The binder, a nanobody, covers a surface of helices, strands and loops on AF_1994, an uncharacterized protein from Archaeoglobus fulgidus. Aromatic and aliphatic side chains lie there among acidic ones.

Target sequence: SVTVGHTTVYYTNVPDAKAEVLAGYLQEEFGFTSDTDILLSMSGNEYEVRIPSSYSSPSEVEESFKVYFALLASRVSEEVFFGSPVKLVLVTHQNDELFAVKNQYSFEKAGRVFVYFKGVDREQAFNLANYLESLVGENYDWDVIFEQSEGVYHVVPFVGINDASELTPEMENSYQSMATELEDVLGGDVVVHLVNFEGYEVAAFEG

Starting binder: QGQLVESGGGLVQPGGSLRLSCADAGFIFSEYAMAWYRQAPGKERELVARIYSGGTTNYADFVKGRFTISRDNAKSTLYLQMNSLKPEDTAMYYCARHIRYTSGGYSFDYWGQGTRVTVSA

Here is the predicted structure of the unmutated complex.
């Protein structure tokens, strides 16, 4: 096993160095203050990471945590395992499975702006991340999904409002301007979709 | 940076009221969802109430209309008005910023030191 802070990784069929990187990554990500045992294994080309929680049953797990956990799988794949397939499994302290996710996206970042992308070039994802960081600064946490469908770029930032009734005129103006500016940044038609932390769309803005 | 400081806790009799405050020195307070959590001795930390930047609120089922979460963005302050307090409400109360994470058992955002609420006869 390997320990960083309160995070101990027990691993099989994985190099020591990767287990140590995972331990450090999860310690930073979750900020565990109690000793936490992570199980890491590889079967075929897929890494499986079992992460304990205080949930007792699948129904206790909030939808927003499932969304977060799914995005985390993509970050772990890219940041720890160089883009290899990753399955994250949320478990009880008795190692009983609550739910599992696999990485769905590639990942780029600028500061703490995290861009999860599919069907677009990595350079475009990097350009998007840098653009957004220029707006909010290097210490602003922001998760953004970035995809292309039928010739249109879809930029999907997660936002701290629950529904459309919470939009202010300032927010509408800001996101409309963003949608317009992103057409130049990305070189094509853009729709910006605001989603809440449960993944539900609350507004959309065409560039 | 962005230290969260809770206050307003204390000892109160059943049926009494308290108002908790949380000061956030963050410059972009109005862009965050904010929440109150509590942790009773021997129990896990649990969500009490959440308020989004636009004012929409969510409450845990055990609140049953007894607590009201609110925010004053000009003062970068979050409030929890607690009425009809019961001994079961005895806990440490923490405020939190919700930027990226939920109440679901893990948070990477900042919590303060907490403020203690004790409800006893």
């Amino acid at each position: 096993s390997v320990t960083v802070g309160h995070t101990t990784v027990y691993y099989t069929n994985v190099p020591d160095a990767k287990a140590e990187v995972l331990a450090g990554y999860l310690q930073e990500e979750f900020g565990f203050t109690s000793d936490t045992d992570i199980l890491l294994s590889m079967s075929g080309n897929e890494y499986e990471v079992r992460i304990p929680s205080s949930y007792s049953s699948p129904s206790e797990v909030e939808e927003s945590f499932k969304v977060y956990f799914a995005l985390l799988a993509s970050r772990v794949s890219e940041e720890v395992f160089f883009g290899s397939p990753v399955k994250l499994v949320l478990v009880t302290h008795q190692n009983d499975e609550l739910f599992a996710v696999k990485n769905q996206y590639s990942f780029e970042k600028a500061g703490r702006v995290f861009v999860y992308f599919k069907g677009v070039d990595r350079e475009q994802a990097f350009n998007l991340a840098n653009y957004l960081e220029s707006l909010v600064g290097e210490n602003y946490d922001w998760d953004v999904i970035f995809e292309q469908s039928e010739g249109v770029y879809h930029v999907v930032p997660f936002v701290g409002i629950n529904d459309a009734s919470e939009l202010t005129p300032e927010m509408e103006n800001s996101y409309q301007s963003m949608a317009t500016e992103l057409e130049d940044v990305l070189g094509g038609d853009v729709v910006v979709h605001l989603v809440n932390f449960e993944g539900y769309e609350v507004a959309a803005f065409e560039g | 940076q962005g230290q969260l400081v809770e206050s307003g806790g204390g000892l109160v009799q059943p049926g009494g009221s308290l108002r908790l405050s949380c000061a956030d020195a963050g410059f972009i307070f109005s862009e965050y969802a904010m929440a109150w959590y509590r942790q009773a001795p021997g129990k896990e930390r649990e969500l009490v109430a959440r308020i989004y930047s636009g004012g929409t609120t969510n409450y845990a089922d055990f609140v049953k209309g007894r607590f009201t979460i609110s925010r004053d963005n000009a003062k970068s302050t979050l409030y929890l008005q607690m009425n009809s307090l019961k001994p079961e409400d005895t806990a440490m109360y923490y405020c939190a910023r919700h930027i990226r994470y939920t109440s679901g058992g893990y948070s990477f955002d900042y919590w303060g030191q907490g403020t203690r609420v004790t409800v006893s006869a």

Nothing here was measured; all structures and outcomes are computed. Numbering is sequential along each chain, not by an antibody scheme. Each design is compared with the working design, the best so far. Swapped residues are the binder's, and their contact partners are the target's.

## Design 1

Problem: Valine goes in place of His98 and tyrosine in place of Arg100, in CDR3. The starting binder has no reliable placement, so its contacts are unknown. How does predicted binding compare?

Solution: It is predicted to bind just as poorly and remains unplaced. The start stays the working design.

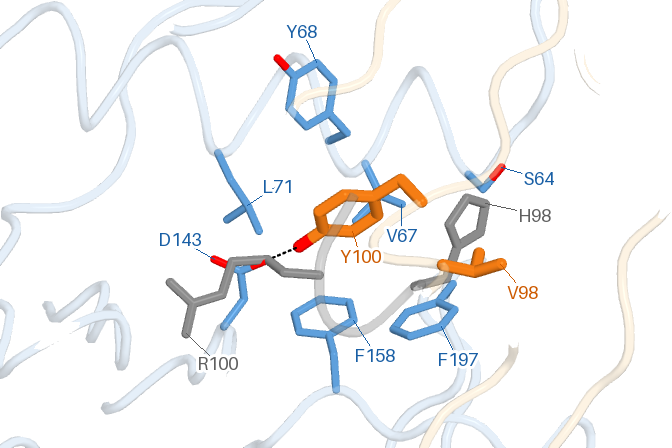
Tyr100 and Val98 (orange) replace the overlaid old side chains (gray) near target Tyr68, Asp143 and Phe197 (blue). The close-ups each come from a single predicted structure, whose polar contacts are dashed; a bond that most other predictions lack is treated as absent in the text.

## Design 2

Problem: Should we expect a boost from serine in place of Glu31 (CDR1), with arginine in place of Ile99 and tyrosine in place of Arg100 (CDR3)?

Solution: No, expect no change. There is still no dependable interface to interpret.

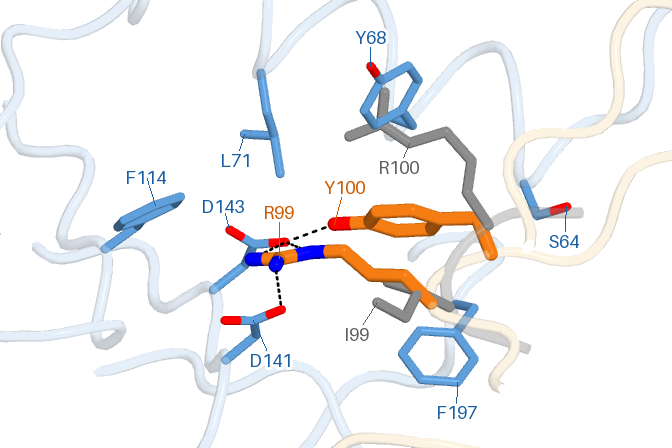
Tyr100 and Arg99, with the old binder overlaid, near target Asp141 and Asp143.

## Design 3

Problem: What is the predicted effect of aspartate in place of Phe27 (CDR1), threonine in place of Tyr52 and serine in place of Thr56 (CDR2), and proline in place of Thr102 (CDR3)?

Solution: Neutral. The binder's position remains uncertain.

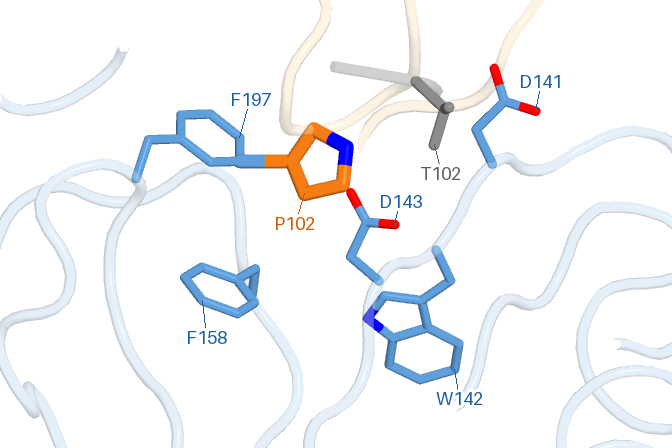
Pro102, with the old binder overlaid, near target Trp142 and Phe197.

## Design 4

Problem: CDR3 takes valine in place of His98, threonine in place of Gly105 and glycine in place of Ser107. Is predicted affinity unchanged?

Solution: Yes, it is computed to be equally poor, again without a settled placement.

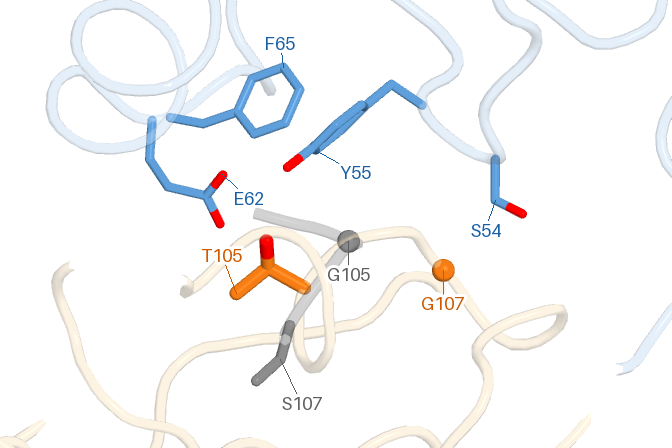
Thr105 and Gly107 near target Tyr55 and Phe65.

## Design 5

Problem: CDR2 takes threonine in place of Tyr52. CDR3 takes valine, arginine, tyrosine and phenylalanine in place of His98, Ile99, Arg100 and Tyr106, respectively. Should this combination be avoided?

Solution: No, predicted binding improves greatly, and this becomes the working design. Arg99 forms a salt bridge with target Asp143, while Tyr100 hydrogen-bonds to that aspartate and lies against Tyr68 and Phe197. Phe106 nestles among target Phe30, Phe32, Ile51, Phe65 and Leu90. Thr52 hydrogen-bonds to Glu166, and Val98 grazes Phe197.

Charge pairing and aromatic burial probably cooperate. The swaps at 98–100 brought no gain in earlier partial combinations, and no single swap can take the credit.

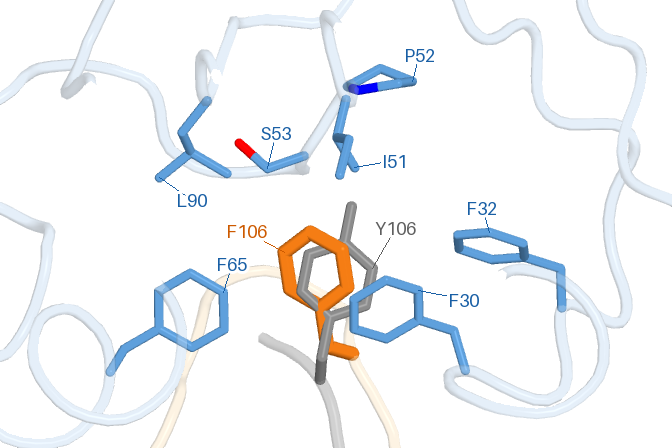
Phe106 in place of tyrosine, among target Phe30, Phe32 and Phe65.

## Design 6

Problem: Prolines go in place of Ile28 (CDR1), which touches Val136, Tyr140 and Trp142, and Tyr101 (CDR3), which touches Glu62. Describe the predicted binding.

Solution: It is modelled as weaker than the working design's. Pro28 touches only Tyr140, and Pro101 keeps a backbone hydrogen bond to Ser64 but loses Glu62. Reduced packing or constrained loops may be responsible in this setting.

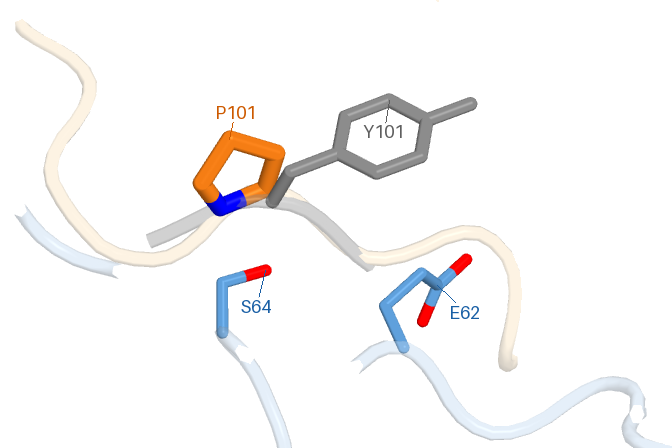
Pro101 in place of tyrosine, beside target Glu62 and Ser64.

## Design 7

Problem: Aspartate goes in place of Phe27, which rests on Leu135 and Val136. Serines go in place of Glu31 and Thr102, which hydrogen-bond to Tyr175 and Tyr55, respectively. Should we expect a boost?

Solution: No, expect little change, so the working design stands. Both serines preserve those bonds. Binder Ile28 and Phe29 pick up the hydrophobic contacts that Phe27 leaves, which probably compensates.

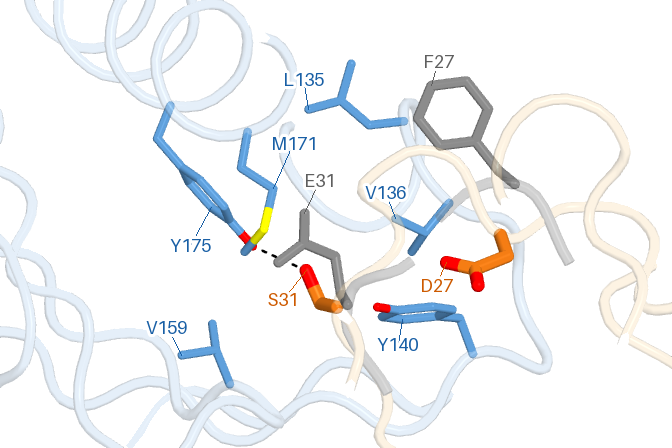
Ser31 and Asp27 near target Leu135, Val136 and Tyr175.

## Design 8

Problem: Tyr32 (CDR1) leans on Tyr140 and hydrogen-bonds to the backbone of Asp141. What is the predicted effect of arginine in its place?

Solution: Neutral, and tyrosine stays. Arg32 keeps the bond, adds a salt bridge to Asp141 and reaches Phe197. Lost packing against Tyr140 may cancel these gains.

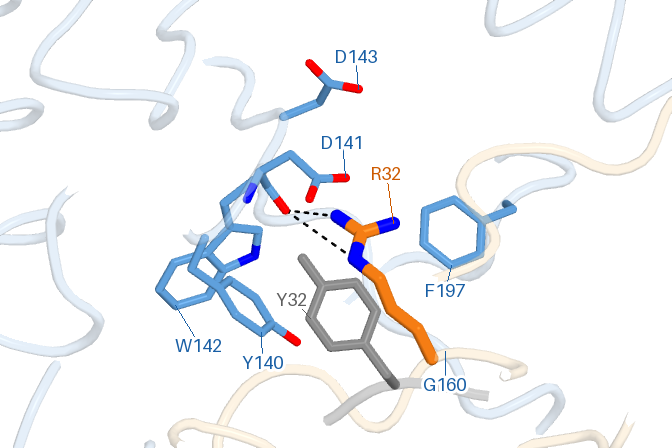
Arg32 in place of tyrosine, near target Tyr140 and Asp141.

## Design 9

Problem: Aspartate and proline go in place of Phe27 and Ile28, both touching Val136. Glycine and arginine go in place of Arg99 and Tyr100, both engaging Asp143 and Phe197. Is predicted affinity intact?

Solution: No, computed affinity drops sharply, and the binder loses its reliable placement. The CDR3 swaps are plausible causes, since glycine cannot form the salt bridge and arginine lacks tyrosine's ring, but neither is tested alone.

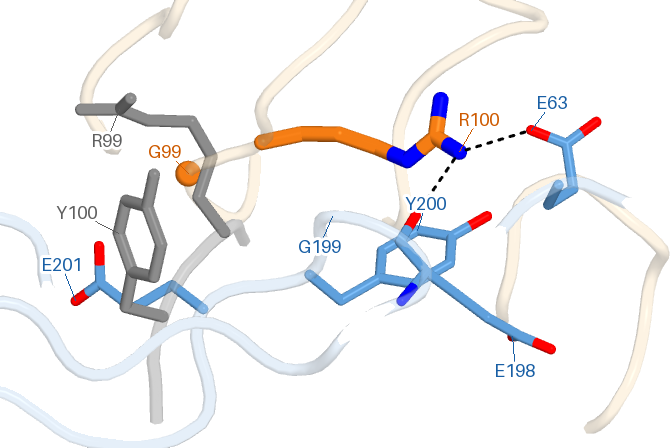
Arg100 and Gly99, with the old binder overlaid, near target Glu198 and Tyr200.

## Design 10

Problem: Aspartate goes in place of Phe27 (touching Leu135 and Val136) and tyrosine in place of CDR1's Ala33 (grazing Gly160). Serines go in place of Glu31 (bonded to Gly160 and Tyr175) and Thr56 (bonded to Glu166). Should these swaps be avoided?

Solution: No, they boost predicted binding and enter the working design. Tyr33 covers Gly160 and Phe197 and hydrogen-bonds to Asn162. Asp27 and Ser31 hydrogen-bond to Tyr140, Ser56 adds a backbone bond to Glu166, and binder Phe29 gains Leu135, Val136 and Trp142.

Asp27 and Ser31 belonged to a neutral combination in Design 7, so Tyr33 filling unused space is an attractive explanation, though unproven.

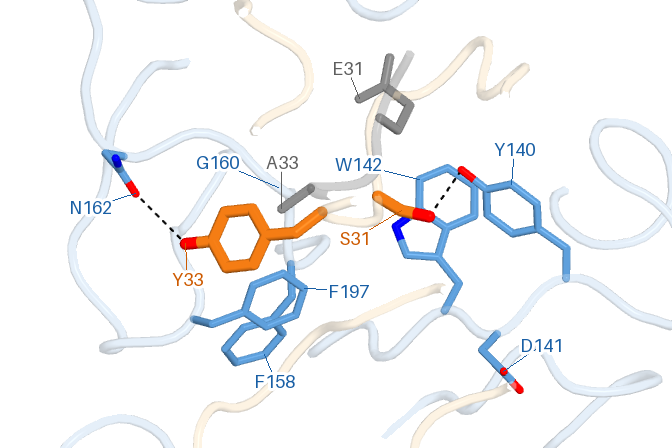
Ser31 and Tyr33 near target Tyr140, Asn162 and Phe197.

## Design 11

Problem: Tyrosine goes in place of Asp27, which bonds to Tyr140. Isoleucine goes in place of Phe29, which sits among Leu135, Val136, Trp142, Ser174, Tyr175 and Met178. How does predicted binding compare?

Solution: The variant is predicted to bind more weakly. Tyr27 merely brushes Tyr140, and Ile29 retains only Trp142 and Tyr175. The smaller, branched side chain probably underfills this hollow, though the lost hydrogen bond may also matter.

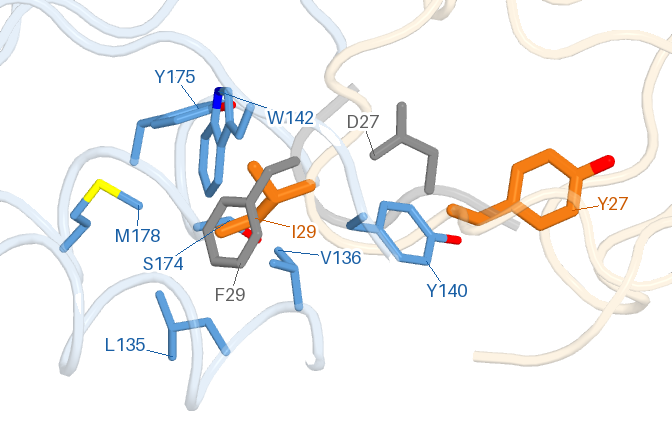
Ile29 and Tyr27 near target Tyr140, Trp142 and Tyr175.

## Design 12

Problem: Ile28 skims Leu135 and Ser174, and Ser107 skims target Glu29, Phe30 and Gly31. Should we expect a boost from proline and glycine in their respective places?

Solution: No, expect about the same binding; neither swap is adopted here. Pro28 meets Tyr140 and Gly107 remains peripheral. The old side chains apparently had little to lose.

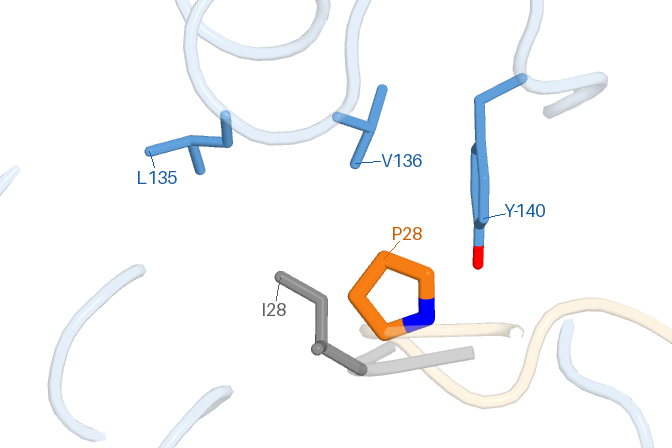
Pro28 in place of isoleucine, near target Leu135 and Tyr140.

## Design 13

Problem: Proline goes in place of the lightly engaged Ile28, and serine in place of Thr102, which contacts Tyr55 and Phe65. What is the predicted effect?

Solution: Positive, and both are carried forward. Pro28 rests on Tyr140, and Ser102 preserves threonine's contacts. Binder Ser30 and Arg97 gain hydrogen bonds to Tyr140 and Asn139. Each swap appeared earlier without benefit, so subtle loop adjustments may be involved; the contacts do not settle it.

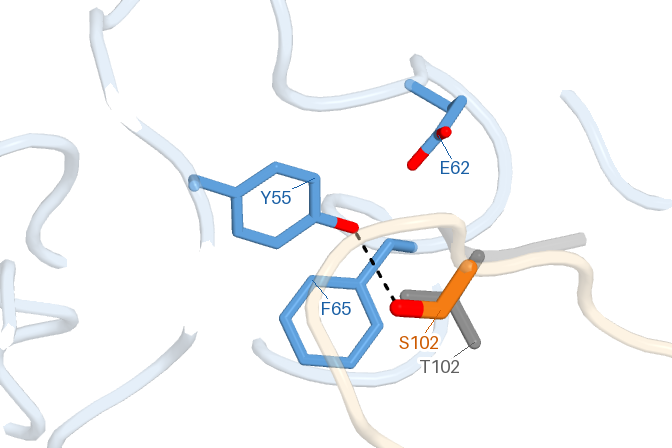
Ser102 in place of threonine, beside target Tyr55 and Phe65.

## Design 14

Problem: CDR3 takes glycine in place of Ser107, which grazes Phe30, and threonine in place of Phe108, which touches Phe65 and Tyr68. Is predicted affinity intact?

Solution: No, modelled affinity drops slightly. Thr108 keeps Tyr68 but loses Phe65. Since Design 12 tolerated Gly107, the missing ring is the likelier cause.

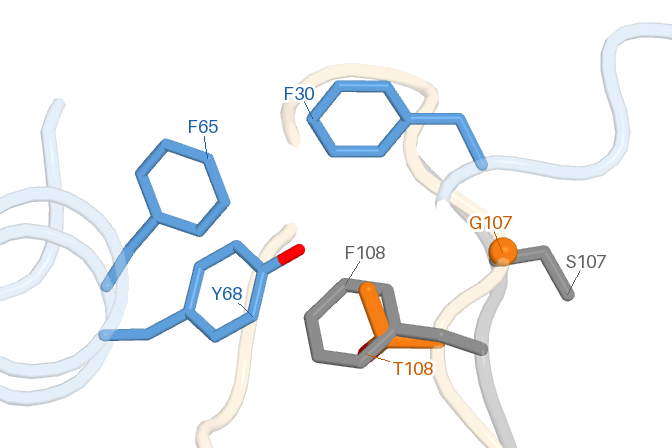
Thr108 and Gly107 near target Phe30, Phe65 and Tyr68.

## Design 15

Problem: CDR3 takes proline in place of Tyr101, which contacts Glu62 and Ser64, and serine in place of Gly104, whose backbone bonds to Ser54. Should the pair be avoided?

Solution: No, it boosts predicted binding and joins the working design. Pro101 keeps the Ser64 bond and reaches Phe197. Ser104 adds a backbone bond to Tyr55 and packing against Tyr55 and Phe65. Pro101 was part of the setback in Design 6, so either serine supplies the gain or proline's value may depend on its neighbours.

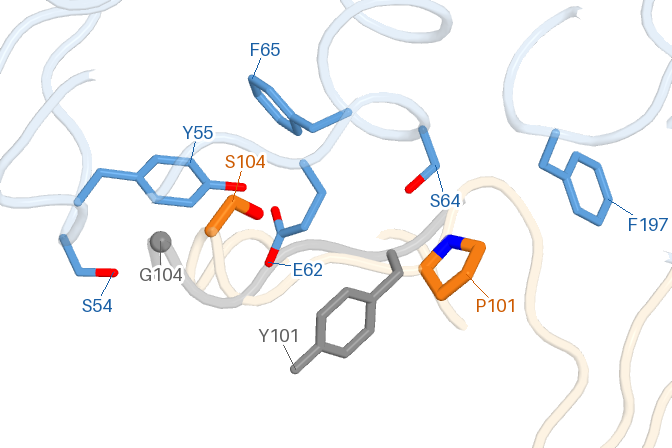
Ser104 and Pro101 near target Tyr55, Phe65 and Phe197.

## Design 16

Problem: Phe106 lies against target Phe30, Phe32, Ser53 and Phe65. Describe predicted binding with tyrosine in its place.

Solution: It is expected to match the working design's closely, and phenylalanine stays. Tyr106 hydrogen-bonds to the backbone of Pro52 but loses Phe65, apparently an even trade.

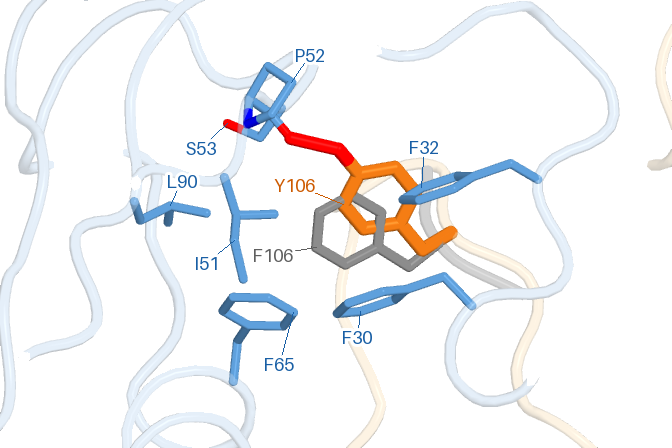
Tyr106 in place of phenylalanine, near target Phe30, Phe32 and Pro52.

## Design 17

Problem: Should we expect a boost from lysine in place of Ser102, which touches Phe65?

Solution: No, the prediction is a probable decline, so serine stays. Lys102 still touches Phe65, but binder Ser104 loses its bonds to Ser54 and Tyr55. The long, charged side chain may disturb this turn.

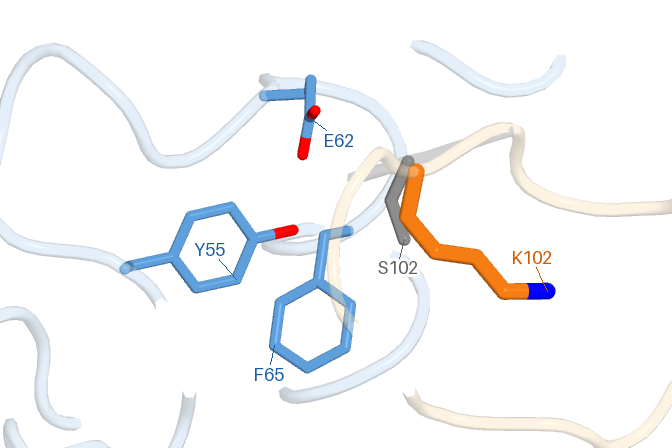
Lys102 in place of serine, near target Tyr55, Glu62 and Phe65.

## What the target wants

Design 15, which builds on Designs 5, 10 and 13, has the best predicted binding: QGQLVESGGGLVQPGGSLRLSCADAGDPFSSYYMAWYRQAPGKERELVARITSGGSTNYADFVKGRFTISRDNAKSTLYLQMNSLKPEDTAMYYCARVRYPSSSGFSFDYWGQGTRVTVSA

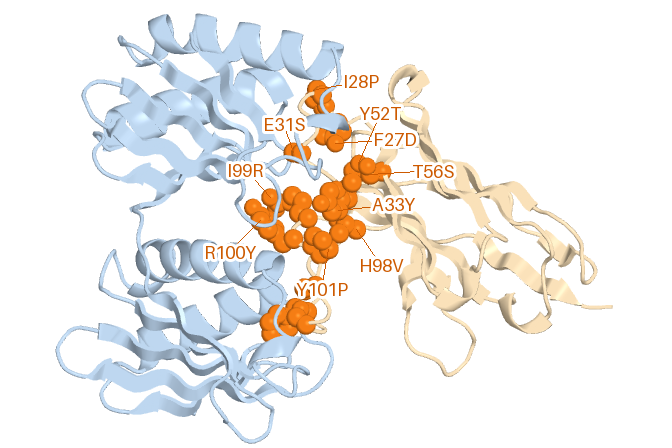
The final complex, with the target pale blue, the binder pale orange and side chains changed from the start as orange spheres.

In CDR3, the predictions favor arginine at 99 and tyrosine at 100, together engaging target Asp143 and Phe197. They favor aromatic rings at 106 (phenylalanine or tyrosine) and probably 108, with small polar residues at 102 and 104 beside target Phe65.

In CDR1, they favor phenylalanine at 29 in the hydrophobic hollow, tyrosine at 33, and short hydrogen-bonding side chains at 27 and 31 facing target Tyr140. In CDR2, small hydroxyl-bearing residues at 52 and 56 suit target Glu166.

Most of these preferences are inferred from combined swaps, and the prolines at 28 and 101 accompany gains only in some settings. The predictions argue against replacing Arg99 and Tyr100 together, removing the rings at 29 or 108 and, less certainly, putting lysine at 102.